# Mutating a nanobody against a bacterial aminomethyltransferase

The target, aminomethyltransferase from Tissierellia bacterium (possibly a single domain): MAQKSGGLKRKIVGFELLDKRISRHGYEVYSENEKIGIVTTGYQSPTLQKSIGLALIDAQYAALGNEIYIDIRNKKVPAKIVSRSFYKK

The starting nanobody: EVQLVESGGGVVQPGGSLRLSCAASGSISSAEFMAWYRQAPGKQRELVALIDSDGDTDSADSVKGRFTISRVNAKDTVYLQMNSLRPEDTALYYCYMIEFVGDDEHQYWGQGTLVTVSS

A model of the two together, with the target as the first chain:
Amino acid sequence: MAQKSGGLKRKIVGFELLDKRISRHGYEVYSENEKIGIVTTGYQSPTLQKSIGLALIDAQYAALGNEIYIDIRNKKVPAKIVSRSFYKK
Amino acid sequence: EVQLVESGGGVVQPGGSLRLSCAASGSISSAEFMAWYRQAPGKQRELVALIDSDGDTDSADSVKGRFTISRVNAKDTVYLQMNSLRPEDTALYYCYMIEFVGDDEHQYWGQGTLVTVSS
Repeated sequence: MAQKSGGLKRKIVGFELLDKRISRHGYEVYSENEKIGIVTTGYQSPTLQKSIGLALIDAQYAALGNEIYIDIRNKKVPAKIVSRSFYKK
Repeated sequence: EVQLVESGGGVVQPGGSLRLSCAASGSISSAEFMAWYRQAPGKQRELVALIDSDGDTDSADSVKGRFTISRVNAKDTVYLQMNSLRPEDTALYYCYMIEFVGDDEHQYWGQGTLVTVSS
């Protein structure tokens, strides 16, 4: 049991990009200058008309609404953590 | 280094079922993310189902209610149960795992197993 005391080290979160670019699995996730995780999927949601995805990130950064950055071809693109309902309906 | 080997793919009629297996060459108990992805001809590889570090599972809306991911740590194996198969599910299915050694993530992909759904 155990929990690993204090909970999990990493969590899967949803995110929305504040940009038209599309993230892909394998892209790196940053907070400021620190890599905190990796994108597990990304796509353009036709319903939301937003670029969204899921990422596995360090749990300390996982609060809803937090700003994170996705490294897309050497450009840090801002994103916002959202509910992980797995490709929002 | 962990190697992932998928099996269980094949040809099946619409409405049929298949169970995919992903055997790992090492322990999967420390994996923080395990998933199945698929890639149909001419399409991007997409996430189909996942197990997170809590052991909770989730699946893409397109397969929700039809596909179920599971793991059996004692066998170092991850499964994808696929029910009510449709022609749109035709794809090469890949097993994927992330584990961490300290702060270093290690990603492992299988070679894929082909699922063809046709009448």

We number each chain sequentially, without an antibody numbering scheme. Every structure and binding outcome here was predicted by computer, and none was measured.

The site combined a hydrophobic strand surface, including the target's Ile12, Leu54 and Leu56, with the positive charges of Arg10, Lys35, Arg84 and Lys89. The nanobody met it with all three CDR loops and part of its framework. Each variant was built on, and compared with, the best design so far, which we call the template.

## 1. Position 58

We began with serine in place of Asp58, a CDR2 residue that rested on the target's Phe86. Predicted binding was unchanged. The serine hydrogen-bonded to the target's Arg84 and Tyr87 backbone, but the nanobody's Ser53 lost its bond to the Arg10 backbone, so gains and losses may have cancelled.

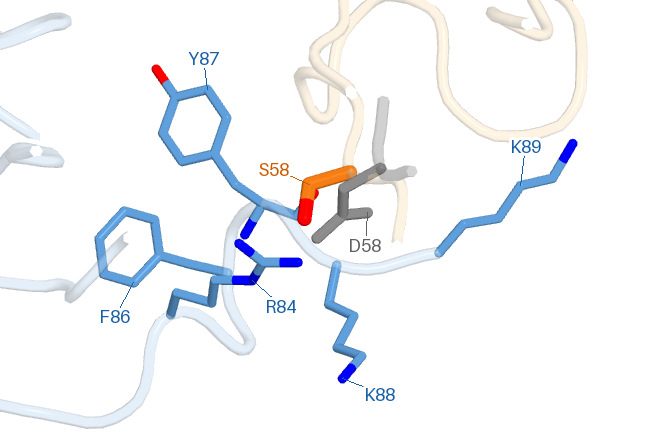
Serine at 58 near target Arg84 and Tyr87, with the old side chain gray, the new orange and the target blue. Each close-up shows one of several predicted models, with close polar atoms joined by dashes; the discussion ignores those that don't recur across predictions.

## 2. Positions 33, 53 and 100

Next came leucine in place of Phe33, glycine in place of Ser53 and tyrosine in place of Phe100. On the target, Phe33 had covered Ile12 and Thr40, while the other two touched Arg10. The combination was predicted to be neutral. Leucine kept only Ile12, glycine made no lasting contact, and tyrosine stayed on Arg10. The pose shifted, and new packing on Ile12 and Leu54 perhaps offset lost salt bridges to Arg10 and Arg84.

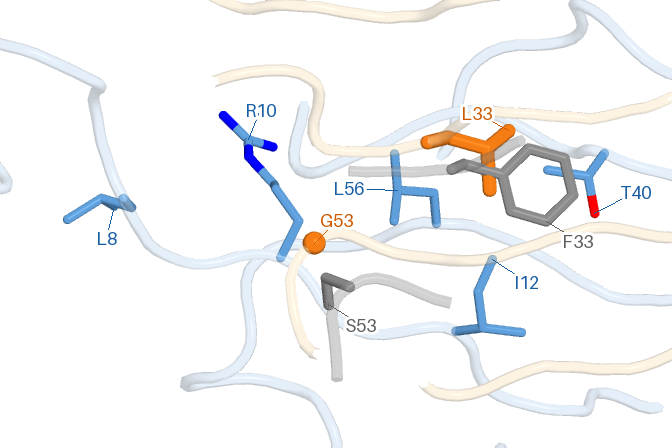
Leucine at 33 and glycine at 53, with target Arg10, Ile12 and Thr40.

## 3. Positions 54, 59 and 96

This variant had glycine in place of Asp54, alanine in place of Ser59 and tryptophan in place of Tyr96. Asp54 had no stable partner, and the others only grazed the target's Phe86 and Ile38, respectively. Computed binding went down sharply, and no reliable complex emerged. Such faint contacts do not explain the loss.

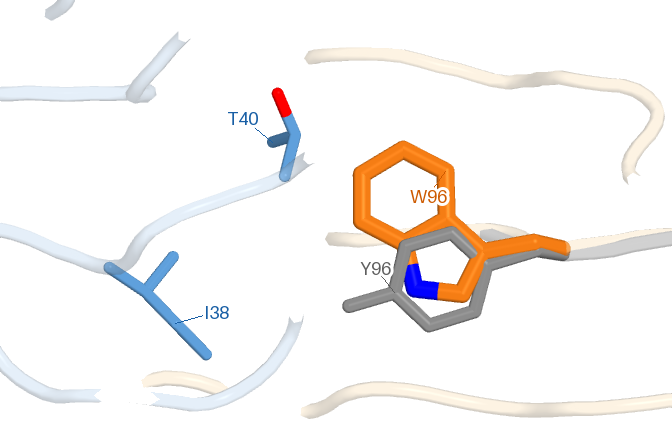
Tryptophan at 96, overlaid on the template pose, with target Ile38 and Thr40.

## 4. Positions 33, 59 and 103

Here we had tryptophan in place of Phe33, alanine in place of Ser59 and tyrosine in place of Asp103. Phe33 sat on the target's Ile12 and Thr40, Ser59 brushed Phe86, and Asp103 paired with Arg10. Predicted affinity fell steeply, leaving the pose uncertain. Crowding at 33 or the missing charge at 103 could have contributed.

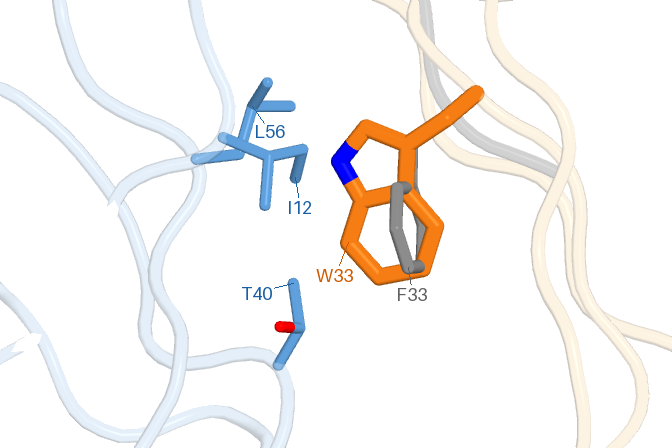
Tryptophan at 33, overlaid on the template pose, with target Ile12, Thr40 and Leu56.

## 5. Position 100

A single CDR3 mutation put tryptophan in place of Phe100, which lay against the target's Arg10. Computed binding held steady. The larger ring kept Arg10 and also reached Leu56, suggesting room for extra bulk but little reward for it.

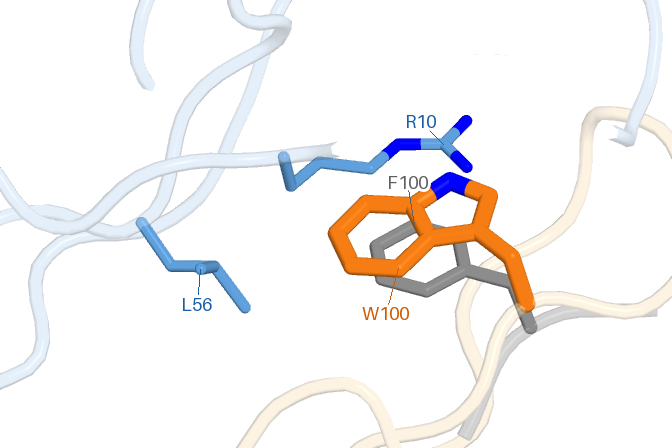
Tryptophan at 100, with target Arg10 and Leu56.

## 6. Positions 32, 54 and 96

Then came glutamine in place of Glu32, glycine in place of Asp54 and phenylalanine in place of Tyr96. Only Glu32 had a firm partner, through a salt bridge to the target's Arg10. The set was predicted to be strongly deleterious, and gave no trustworthy pose. Neutralizing Glu32 may have mattered, although the glycine was also present in variant 3.

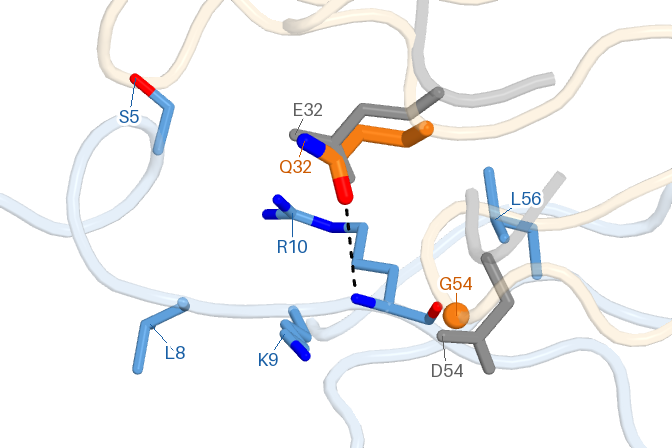
Glutamine at 32 and glycine at 54, with target Leu8, Lys9 and Arg10.

## 7. Position 50

In CDR2, isoleucine went in place of Leu50, a neighbor of the target's Phe86. Predicted binding was reduced. The isoleucine leaned on the target's Ile12 instead, while the nanobody lost the salt bridge from Asp52 to Arg84 and the hydrogen bond from Ser53. Branching nearer the backbone may have altered how the loop sat.

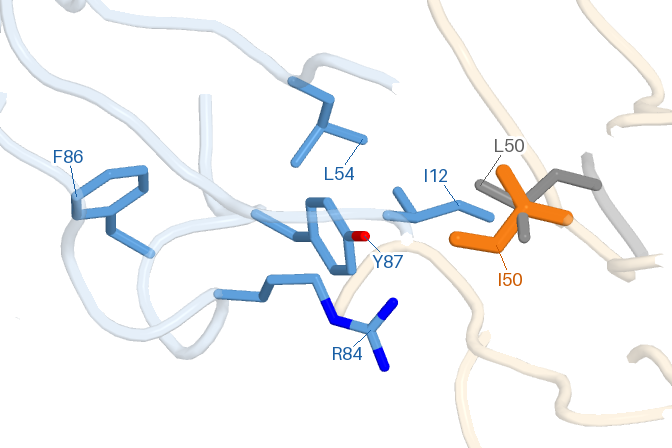
Isoleucine at 50, with target Ile12, Arg84 and Phe86.

## 8. Positions 33, 58 and 59

This time we had histidine in place of Phe33, phenylalanine in place of Asp58 and glycine in place of Ser59. Phe33 covered the target's Ile12 and Thr40, while Asp58 and, faintly, Ser59 met Phe86. Computed binding went far down, with no dependable pose. A polar ring may suit Ile12 poorly, but the CDR2 mutations could equally be responsible.

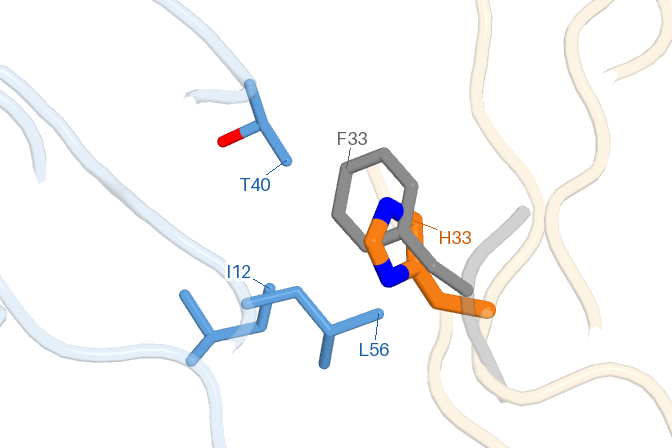
Histidine at 33, overlaid on the template pose, with target Ile12, Thr40 and Leu56.

## 9. Positions 50, 100 and 105

The mutations were glutamate in place of Leu50 and tryptophan in place of both Phe100 and Glu105. Their respective target partners had been Phe86, Arg10 and, through a salt bridge, Lys35. Predicted affinity fell a long way, and the nanobody could not be placed reliably. Since tryptophan at 100 was tolerated alone, suspicion falls on a charge entering hydrophobic surroundings at 50, or one leaving 105.

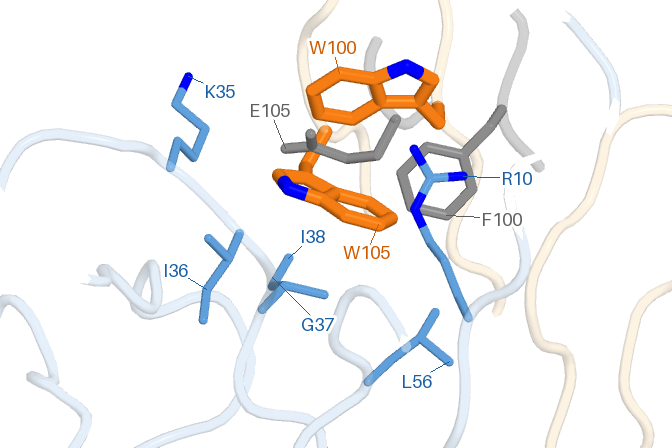
Tryptophans at 100 and 105, with target Arg10, Lys35 and Leu56.

## 10. Positions 50, 52 and 102

Now consider phenylalanine in place of Leu50, glutamate in place of Asp52 and methionine in place of Gly102. Leu50 touched the target's Phe86, Asp52 paired with Arg84, and Gly102 skimmed Arg10. Computed binding went up, and this became the template.

The phenylalanine spanned the target's Ile12, Leu54 and Arg84. The longer glutamate kept the salt bridge while adding packing and a backbone hydrogen bond at Ile12, and methionine found no steady partner. The nanobody's Asp56 and Asp103 also gained salt bridges, to Arg84 and Lys9. Fuller coverage of the hydrophobic patch probably helped, though no mutation was tested alone.

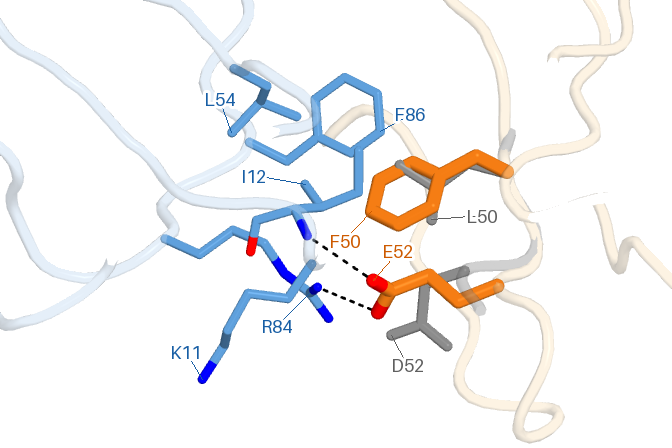
Phenylalanine at 50 and glutamate at 52, with target Ile12, Leu54 and Arg84.

## 11. Position 58

We returned to serine in place of Asp58, which now only grazed the target's Arg84. Predicted binding was improved, and the serine was carried forward. It hydrogen-bonded to Arg84, and the nanobody's Leu47 gained packing and a backbone hydrogen bond with the target's Tyr87. Meanwhile Asp56 traded Arg84 for Lys89, and Glu52 lost its bond to the Ile12 backbone.

The small side chain may have let the target's tail settle against the framework. The same mutation had been neutral in variant 1, so its value depended on the surrounding sequence.

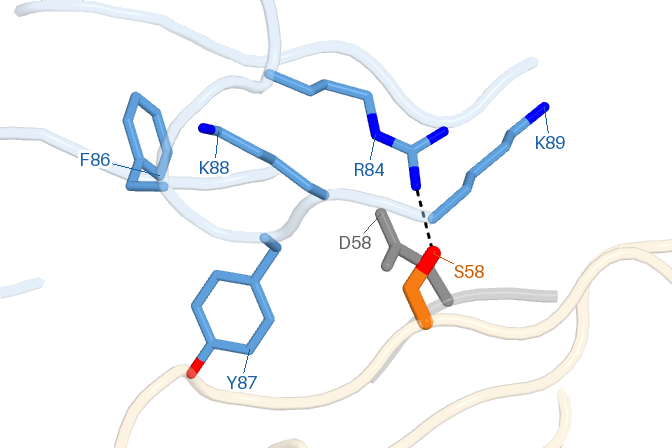
Serine at 58, with target Arg84, Tyr87 and Lys89.

## 12. Positions 56, 59 and 102

Next were serine in place of Asp56, tryptophan in place of Ser59 and the original glycine in place of Met102. Asp56 formed a salt bridge with the target's Lys89, Ser59 brushed Tyr87 and Lys88, and Met102 had no regular contact. Predicted affinity rose, and all three mutations entered the template.

The serine still packed on Lys89, which now paired with the nanobody's Asp54. Tryptophan and glycine made only glancing contacts, so the interface offers no clear explanation for the gain.

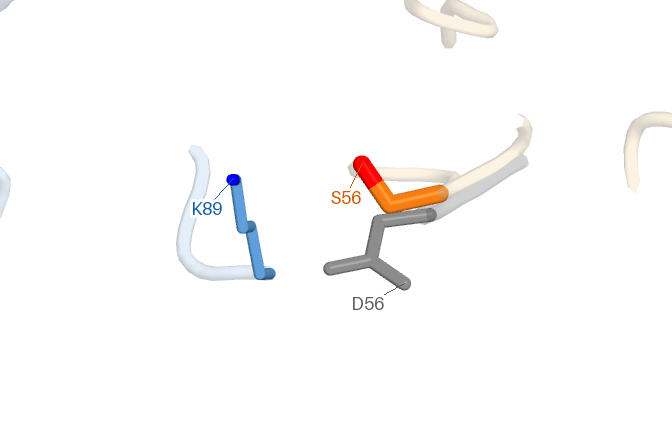
Serine at 56, with target Lys89.

## 13. Positions 32, 54 and 107

This variant carried proline in place of Glu32, glycine in place of Asp54 and asparagine in place of Gln107. The two acids had paired with the target's Arg10 and Lys89, and Gln107 had rested on Ile38. Predicted binding was greatly reduced. Proline touched Leu56 instead, glycine made no stable contact, and asparagine hardly reached Ile38. Losing two salt bridges, along with the hold of the nanobody's Leu47 and Phe50 on Tyr87, was the likely cost.

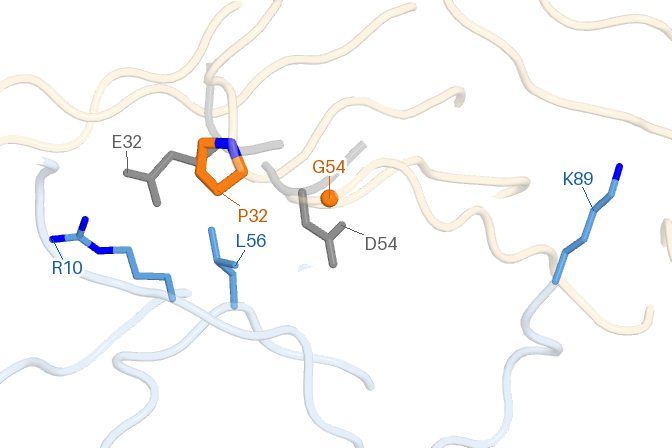
Proline at 32 and glycine at 54, with target Arg10, Leu56 and Lys89.

## 14. Positions 33, 98 and 102

Here came leucine in place of Phe33, valine in place of Ile98 and serine in place of Gly102. Phe33 contacted the target's Ile12 and Thr40, Ile98 met Leu56, and Gly102 skimmed Arg10. The result was predicted to be highly deleterious, yet the only partner lost was Thr40. Leucine had been tolerated in variant 2, so shrinking two hydrophobic side chains together may have loosened the packing.

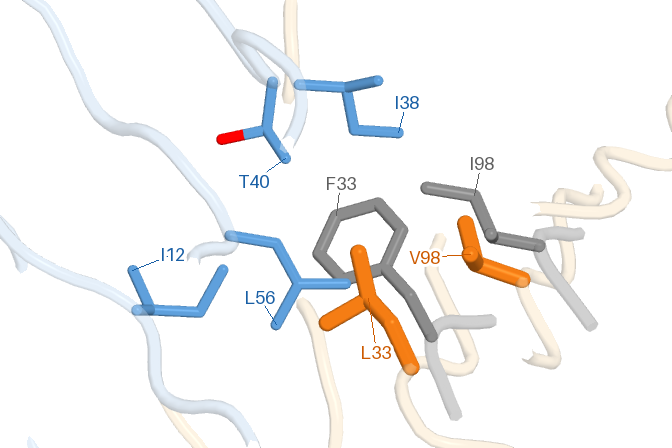
Leucine at 33 and valine at 98, with target Ile12, Thr40 and Leu56.

## 15. Positions 33, 57 and 98

We then had tyrosine in place of both Phe33 and Thr57, and phenylalanine in place of Ile98. Phe33 and Ile98 lay on the target's Ile12, Thr40 and Leu56, while Thr57 brushed Lys88 and Lys89. Computed binding went down heavily, and no convincing complex formed. The larger side chains may have overfilled the hydrophobic contact.

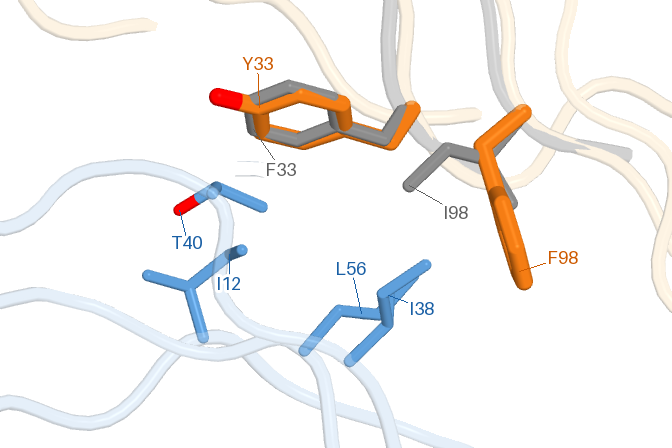
Tyrosine at 33 and phenylalanine at 98, overlaid on the template pose, with target Ile12, Thr40 and Leu56.

## 16. Positions 56, 58 and 100

Histidine went in place of Ser56, and tyrosine in place of both Ser58 and Phe100. On the target, Ser56 touched Lys89, Ser58 bonded to Arg84, and Phe100 covered Arg10 and Leu56. Predicted affinity fell markedly, without a credible pose. Tyrosine at 100 had been accommodated in variant 2, which points tentatively to crowding by the CDR2 rings.

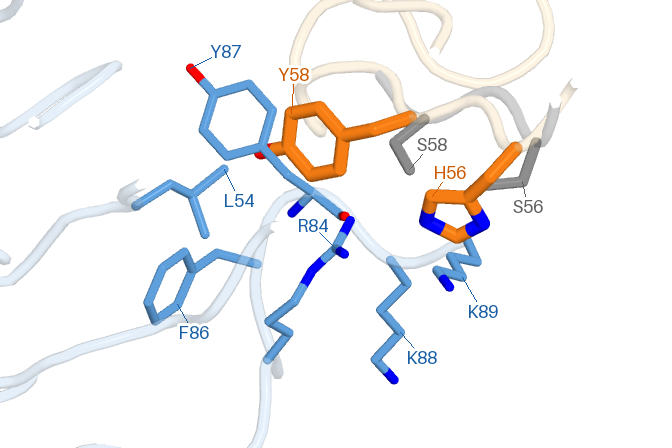
Histidine at 56 and tyrosine at 58, overlaid on the template pose, with target Arg84, Tyr87 and Lys89.

## 17. Positions 33, 50 and 58

This variant combined glycine in place of Phe33, methionine in place of Phe50 and glutamine in place of Ser58. The rings had covered the target's Ile12, Thr40, Leu54 and Tyr87, and the serine had bonded to Arg84. Predicted binding was severely reduced, and the pose was unresolved. Removing both rings probably stripped much of the hydrophobic contact.

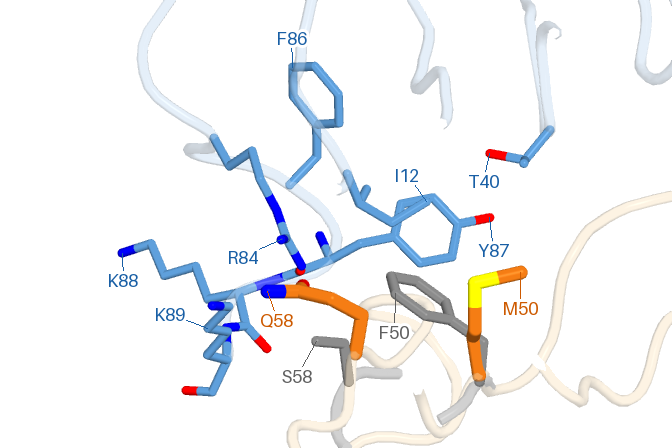
Methionine at 50 and glutamine at 58, overlaid on the template pose, with target Ile12, Arg84 and Tyr87.

## What the predictions favor

Variant 12 was the best design, with a confidently modelled interface and predicted binding far above the start. It differed by Phe50, Glu52, Ser56, Ser58 and Trp59.

Its sequence: EVQLVESGGGVVQPGGSLRLSCAASGSISSAEFMAWYRQAPGKQRELVAFIESDGSTSWADSVKGRFTISRVNAKDTVYLQMNSLRPEDTALYYCYMIEFVGDDEHQYWGQGTLVTVSS

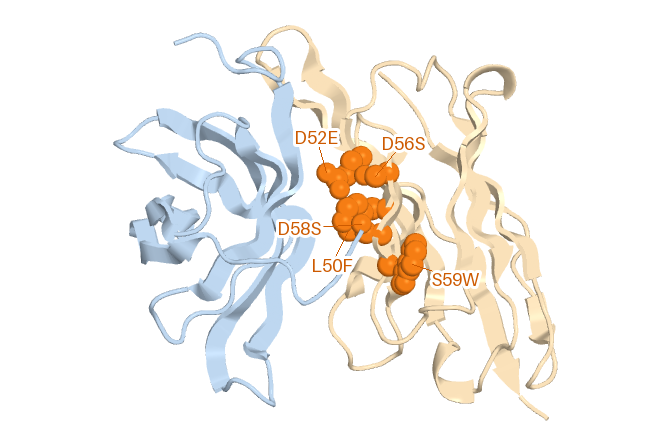
The final complex, with the target pale blue, the nanobody pale orange and the changed side chains as orange spheres.

For this target, the predictions favor a closely fitted hydrophobic center, with the nanobody's Phe33, Phe50 and Ile98 covering Ile12, Thr40, Leu54 and Leu56. Position 100 accepted several aromatic rings against Arg10. Around that center they favor acids, with the nanobody's Glu32 and Asp103 facing Arg10, Glu52 facing Arg84, Asp54 facing Lys89 and Glu105 facing Lys35.

Along the target's tail, they favor a small hydrogen-bonding residue at 58 and framework Leu47 against Tyr87. The nanobody's Tyr37, Arg45 and Trp109 complete the interface around His25.

They argue against isoleucine or a charge at 50, bulk at 58, resizing 33 and 98 together, and removing the surrounding acids. Apart from the isoleucine, those warnings come from combined mutations, so each remains an inference.